Reshaping a nanobody against a DUF3847 protein

Our target is a DUF3847 domain-containing protein from Anaerotruncus, possibly a single domain of it, with this sequence: MPLNDLIASYQQTITALQKRREELRRRTRLVRGKAYLDLLRRIDTLAAEERDTLEALRLLSRCKRWN

Our binder is a nanobody of 119 residues, which starts as: QVQLQESGGGLVQAGGSLRLSCAASGTLFSIYPMGWYRQAPGKQREWVAGISSDGGTKYADFVKGRFTISRDNAKNTVFLQMNSLKPEDTAVYYCNRIRFPGDTDAAPWGKGTQVTVSS

A model of the two together, with the target as the first chain:
Amino acid sequence: MPLNDLIASYQQTITALQKRREELRRRTRLVRGKAYLDLLRRIDTLAAEERDTLEALRLLSRCKRWN
Amino acid sequence: QVQLQESGGGLVQAGGSLRLSCAASGTLFSIYPMGWYRQAPGKQREWVAGISSDGGTKYADFVKGRFTISRDNAKNTVFLQMNSLKPEDTAVYYCNRIRFPGDTDAAPWGKGTQVTVSS
Repeated sequence: MPLNDLIASYQQTITALQKRREELRRRTRLVRGKAYLDLLRRIDTLAAEERDTLEALRLLSRCKRWN
Repeated sequence: QVQLQESGGGLVQAGGSLRLSCAASGTLFSIYPMGWYRQAPGKQREWVAGISSDGGTKYADFVKGRFTISRDNAKNTVFLQMNSLKPEDTAVYYCNRIRFPGDTDAAPWGKGTQVTVSS
């Protein structure tokens, strides 16, 4: 996959993870107890995936800037 | 962790068609762009096709309109329709999340599915 397309793919993934995390945050206002704790755990999982994807994007961006 | 199970490979004559399937596990399947990769004996694994979470597709230049990637998010499944197959398409085919080149050796891969195209 060309480098620019790969970068765009990671950017799109980050946007999707952010949207999903925000959707789950909105749902936390509607539930209590075990369901609430499950949503918090899923939000944490999405935040970790976003952090890992951002790190990969930073590495790809450094490769593009090498001369 | 996502588990990946490729299927649909086989032996086919040149000019023939195959449809590959990839069953993925995990609740985040619909978020990730997915891709097909292939590896022939003695060669490095190479990207074949990719599909974004919303259905946008991209292909390696050697595909030249012969393959079509698709996904069914409800079934956590990715497909590769392969038409006009050539002997040079002979390889083990793998599906995965779209991976950057430095990440491919450490990534969790399935067993793949063998595609053999005879003359």

The site is largely helical. It offers hydrophobic target residues such as L6, Y10, L17, L46, A56, L59 and L60, the acidic D5, E49, D52 and E55, and the basic R20, with M1 and P2 in a loop at the start of the chain. Numbering is sequential along each chain and follows no antibody scheme.

Every structure and outcome here is a computed prediction, and nothing has been measured. We compare each variant with the parent, meaning the best design so far.

We begin with two binder substitutions, P to I at position 33 in CDR1 and R to T at position 99 in CDR3. The starting design has no reliable placement on the target, so we cannot say what either old residue touches. The variant ranks lower. Its placement is also uncertain, leaving no contacts to explain the result.

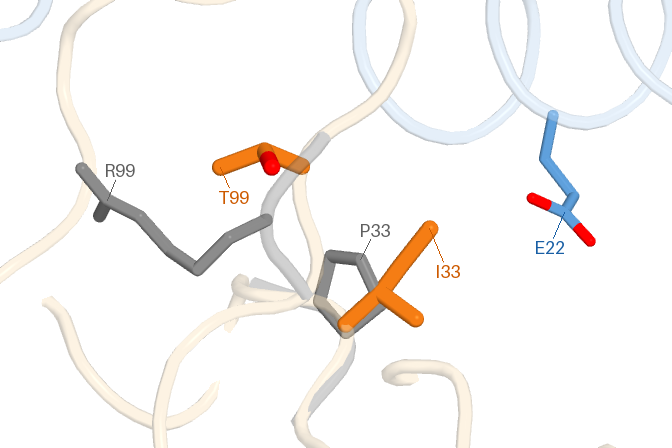
P to I at 33 and R to T at 99 with target E22, the old binder laid onto the new pose, showing old side chains in gray, new ones in orange and target residues in blue. These views use one predicted model apiece and draw its polar contacts as dashes; only those that persist from model to model count as bonds in the text.

Next we try R to F at position 99 alone, exchanging a positive charge with no known partner for an aromatic ring. Predicted affinity is lower. The binder still finds no definite pose, and we keep the arginine.

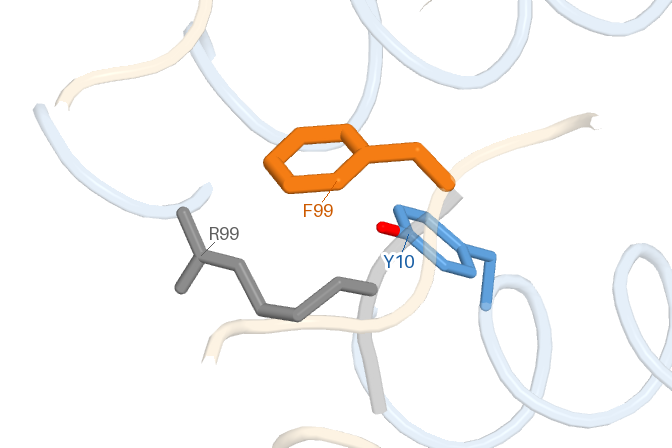
R to F at position 99, with target Y10.

One residue along CDR3, F to W at position 100 enlarges a ring whose contacts are likewise unknown. This ranks below the parent. Tryptophan offers more surface to bury, but without a trustworthy pose we cannot tell whether it has room.

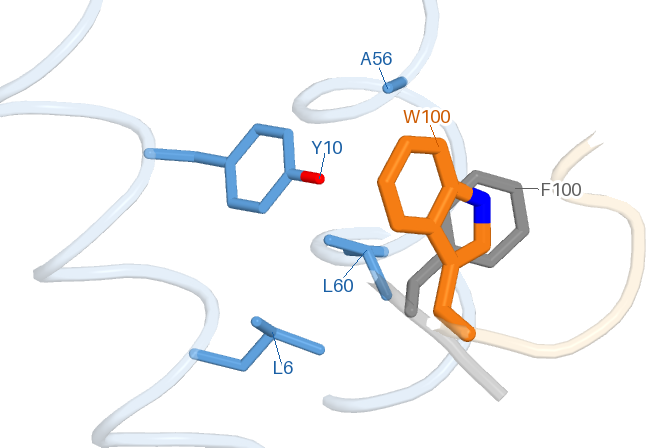
F to W at position 100, with target L6, Y10, A56 and L60.

Back in CDR1, P to E at position 33 puts a flexible acid in place of a rigid residue with no assigned contacts. The variant ranks lower, and its docking stays unresolved. Proline may help shape the loop, which would also fit the earlier isoleucine variant, though that is only an inference.

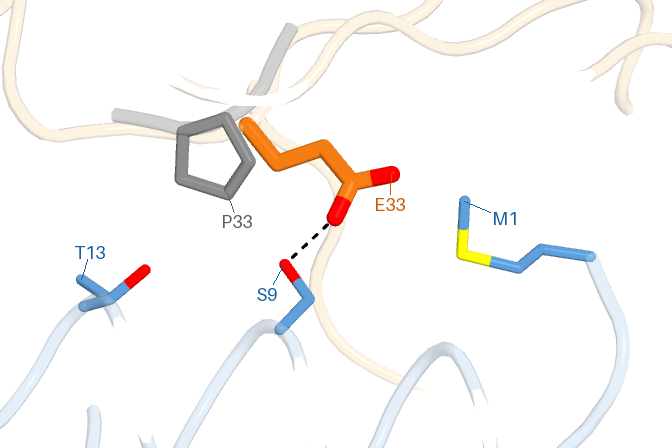
P to E at position 33, with target M1, S9 and T13.

Now consider CDR2, where K to R at position 58 keeps the positive charge but spreads it over a broader, flatter group. The lysine has no established partner at this stage. Predicted affinity comes out lower. With neither design placed securely, the structures give no reason.

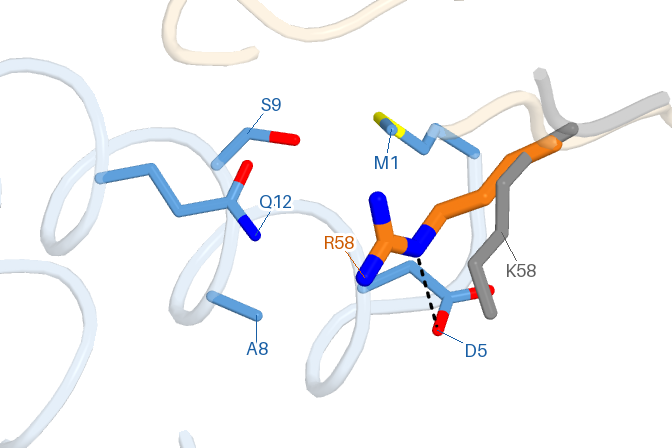
K to R at position 58, with target M1, D5, A8, S9 and Q12.

Suppose we remove two positive charges, through K to A at position 58 and R to F at position 99, again without knowing what they touch. The pair ranks lower and yields no dependable pose. Since the phenylalanine lowers the ranking by itself, we cannot judge the alanine separately.

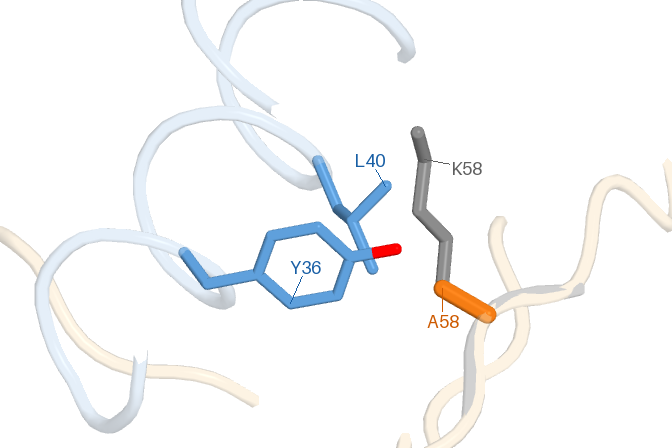
K to A at position 58, the old binder laid onto the new pose, with target Y36 and L40.

In CDR3, P to L at position 101 frees the backbone from a proline ring and adds a branched hydrophobic side chain. The proline's contacts are unknown. The modelled interface improves, and this variant becomes the parent. We now have a pose to read, yet L101 makes no consistent contact with the target. The benefit is probably indirect, perhaps letting the loop present its other residues better.

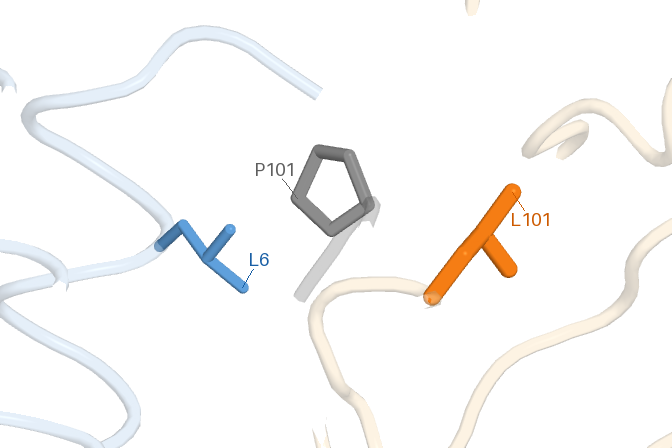
P to L at position 101, with target L6.

From this parent we make L to I at position 28 in CDR1 and D to S at position 103 in CDR3. The leucine rests against target L46, while the aspartate hydrogen-bonds to target Y10 and sits against A56. The variant ranks lower, and the pose becomes uncertain again. Isoleucine branches closer to the backbone and serine has a shorter reach, so either could disturb a useful contact.

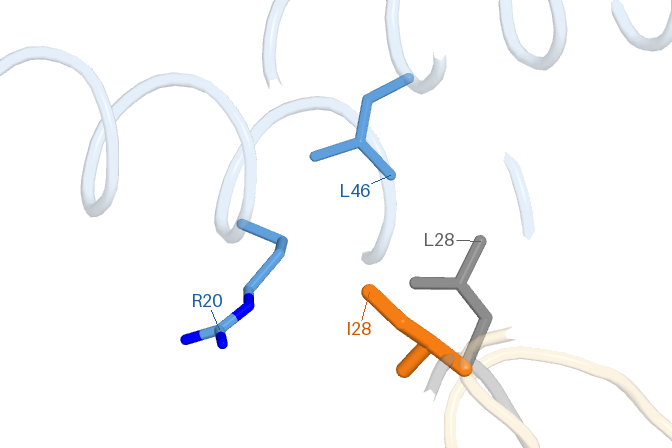
L to I at position 28, with target R20 and L46.

K to G at position 58 removes a side chain that, in this parent, lies against target D5 and forms a salt bridge with it. Predicted affinity is far lower. The binder loses its defined placement, suggesting that the lysine is an anchor, although glycine may also loosen the backbone. Recall that arginine ranks lower in the starting design, so lysine's shape may matter along with its charge.

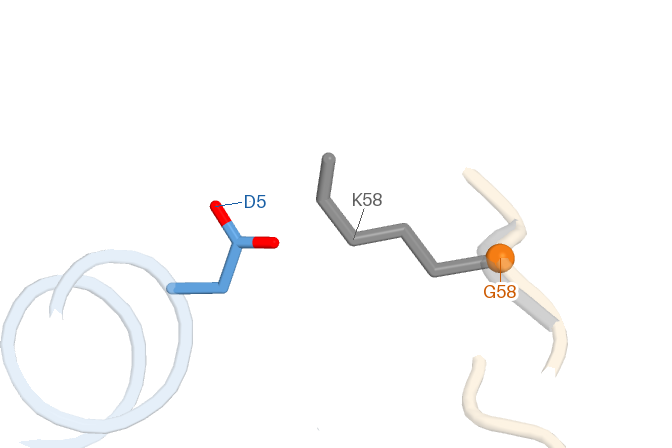
K to G at position 58, the variant laid onto the earlier design's pose, with target D5.

Our next pair is S to G at position 53 in CDR2 and D to H at position 105 in CDR3. The serine has no stable target contact, and the aspartate presses against target D52, acid beside acid. This variant ranks higher, and both substitutions carry forward. G53 remains without a partner, while H105 keeps the contact with D52 without the negative charge. Relief of repulsion is a plausible reason, but neither substitution is tested alone.

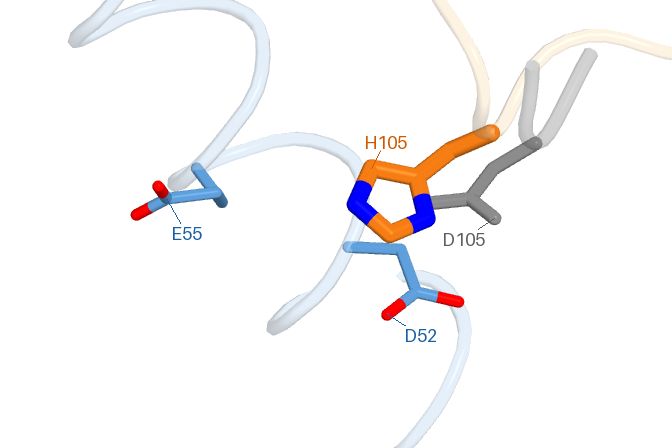
D to H at position 105, with target D52 and E55.

In CDR1 we make S to D at position 30, where the serine only grazes target R20. The modelled interface improves, giving us a new parent. D30 forms a salt bridge with R20. Over in CDR3, binder D103 regains its packing against target A56, and H105 gains a hydrogen bond to target E55. The new charge pair probably helps seat the whole binder.

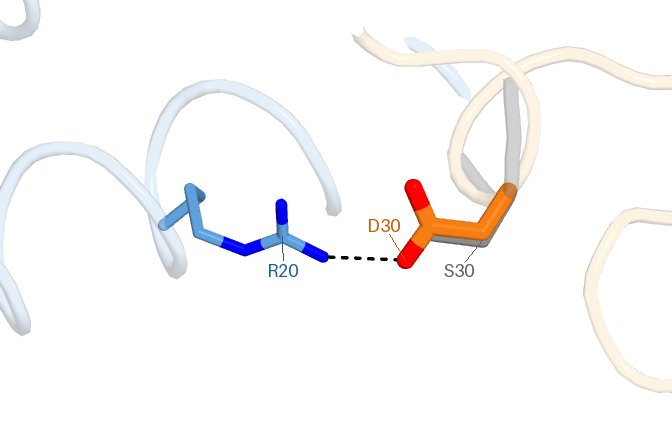
S to D at position 30, with target R20.

Within CDR3 we then combine R to W at position 99 with H to N at position 105. The arginine brushes target L6 and Y10; the histidine lies against D52 and hydrogen-bonds to E55. The result ranks far lower. W99 still only skims L6 and Y10, and N105 holds no lasting contact, although binder F100 picks up target L6. Losing the histidine's interactions may be costly, but every variant that replaces R99 ranks lower too, so either change could be responsible.

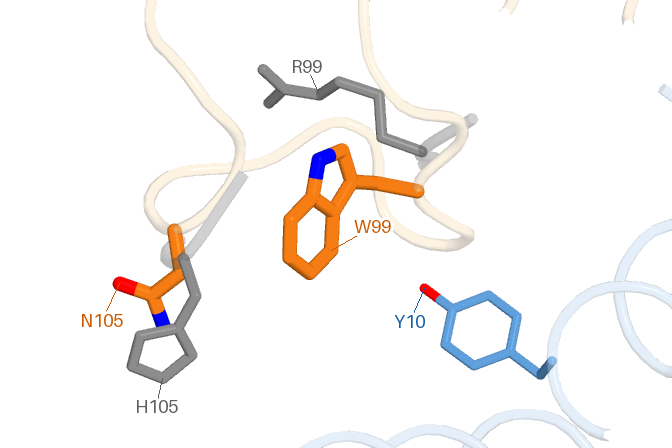
H to N at 105 and R to W at 99, the old binder laid onto the new pose, with target Y10.

Take two CDR1 substitutions, T to S at position 27 and P to A at position 33. The threonine has no regular partner on the target, and the proline lightly touches S9 and T13. Predicted affinity is about the same, so the parent stays. S27 remains unengaged and A33 keeps the same light contacts. Proline's rigidity therefore seems dispensable in this parent, and small size may better explain what suits position 33.

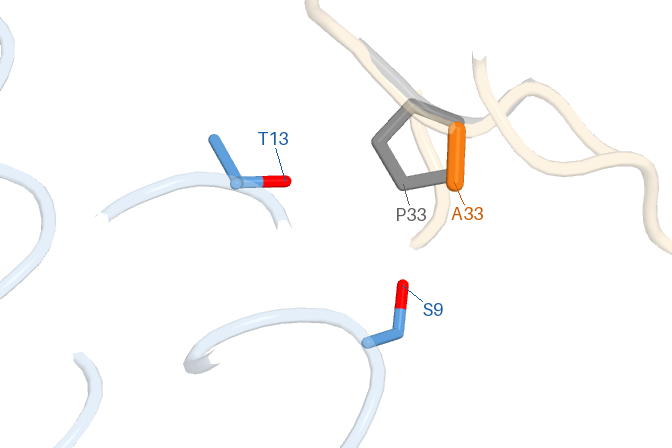
P to A at position 33, with target S9 and T13.

With D to Y at position 103, a large aromatic replaces the acid that hydrogen-bonds to target Y10 and nestles against Y10 and A56. The modelled interface deteriorates. Y103 reaches target A56 and L59 but gives up Y10. Binder F100 trades target A56 for L6 and C63, and H105 loses its hydrogen bond to target E55. The added packing apparently cannot repay the lost polar contacts, a reading consistent with the earlier serine variant.

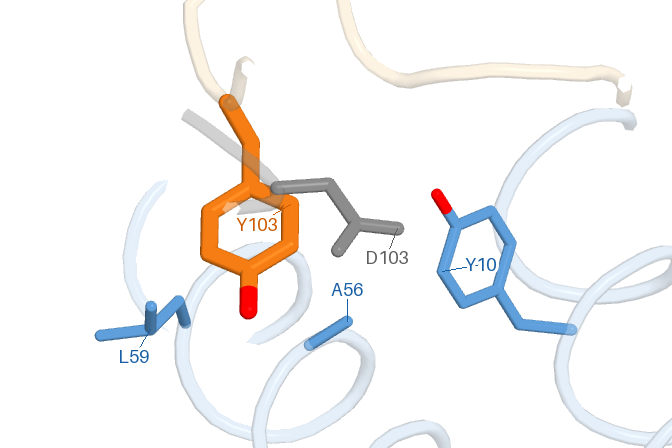
D to Y at position 103, with target Y10, A56 and L59.

Here is T to S at position 27 by itself, removing a methyl group from a residue with no persistent target contact. The variant ranks about level with the parent and is not kept. Serine finds no partner either, which suggests that the interface has little use for that methyl.

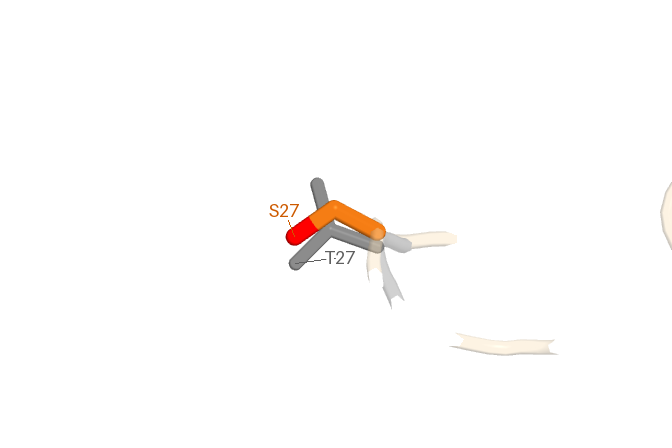
T to S at position 27, with no target residue near enough to draw.

At the base of CDR3, R to E at position 97 reverses the charge of a residue that forms a salt bridge with target E49. Predicted affinity is lower. E97 does not engage the target, and binder H105 loses its hydrogen bond to target E55, though R99 now leans on target Y10. The likely cause is the broken salt bridge, perhaps compounded by repulsion from E49.

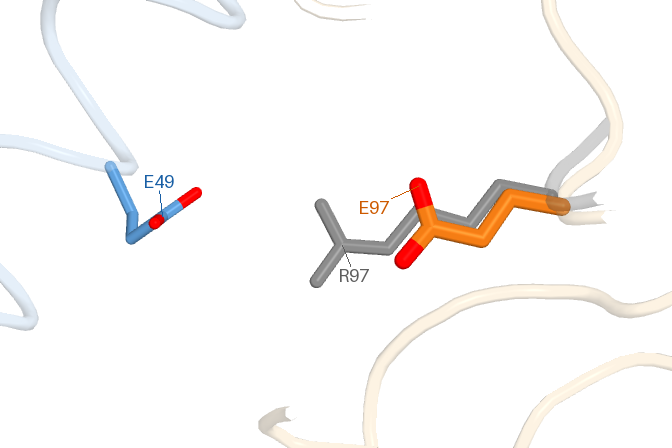
R to E at position 97, with target E49.

The best design overall carries S to D at position 30, S to G at position 53, P to L at position 101 and D to H at position 105. It ranks far higher than the start, and its interface is predicted with confidence.

Its sequence is: QVQLQESGGGLVQAGGSLRLSCAASGTLFDIYPMGWYRQAPGKQREWVAGISGDGGTKYADFVKGRFTISRDNAKNTVFLQMNSLKPEDTAVYYCNRIRFLGDTHAAPWGKGTQVTVSS

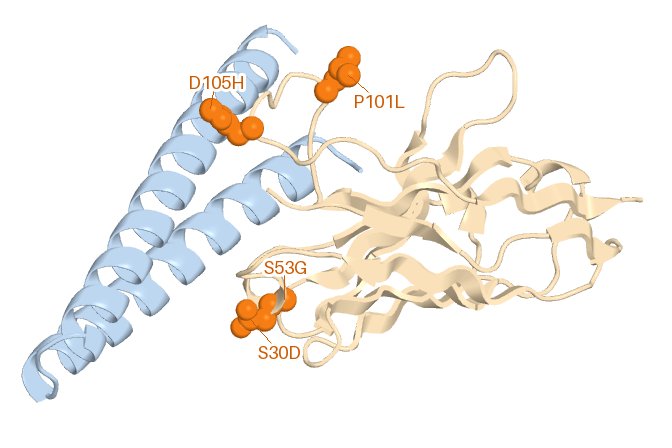
The whole final complex, with the target in pale blue, the binder in pale orange and the side chains that differ from the start as orange spheres.

So what does this target want from a binder? The predictions favor a hydrophobic center built on binder F100, which packs against target Y10, A56, L59 and L60 and makes a backbone hydrogen bond to Y10. Beside it, they favor the short, hydrogen-bonding D103, also directed at Y10. In CDR1, binder L28 meets target L46, I31 covers L17 and R20, and Y32 rests on T13 while hydrogen-bonding to E49. Binder I98 and framework W47 both contact target M1. Positions 31, 32, 47 and 98 are never varied, so their roles rest on the modelled structure alone.

Around that center, the predictions favor complementary charges: binder K58 with target D5, binder R97 with target E49, and binder D30 with target R20. Facing the target's acidic D52 and E55, the higher-ranking designs carry histidine at 105. Leucine is preferred to proline at 101, apparently for loop shape, while position 27 tolerates serine and position 33 tolerates alanine.

The predictions argue against removing or reversing those charge pairs, against placing an acid beside the target's acids, and against larger side chains at 33. They also give no support to replacing R99 or adding aromatic bulk at 100 or 103, since every variant that does so ranks lower.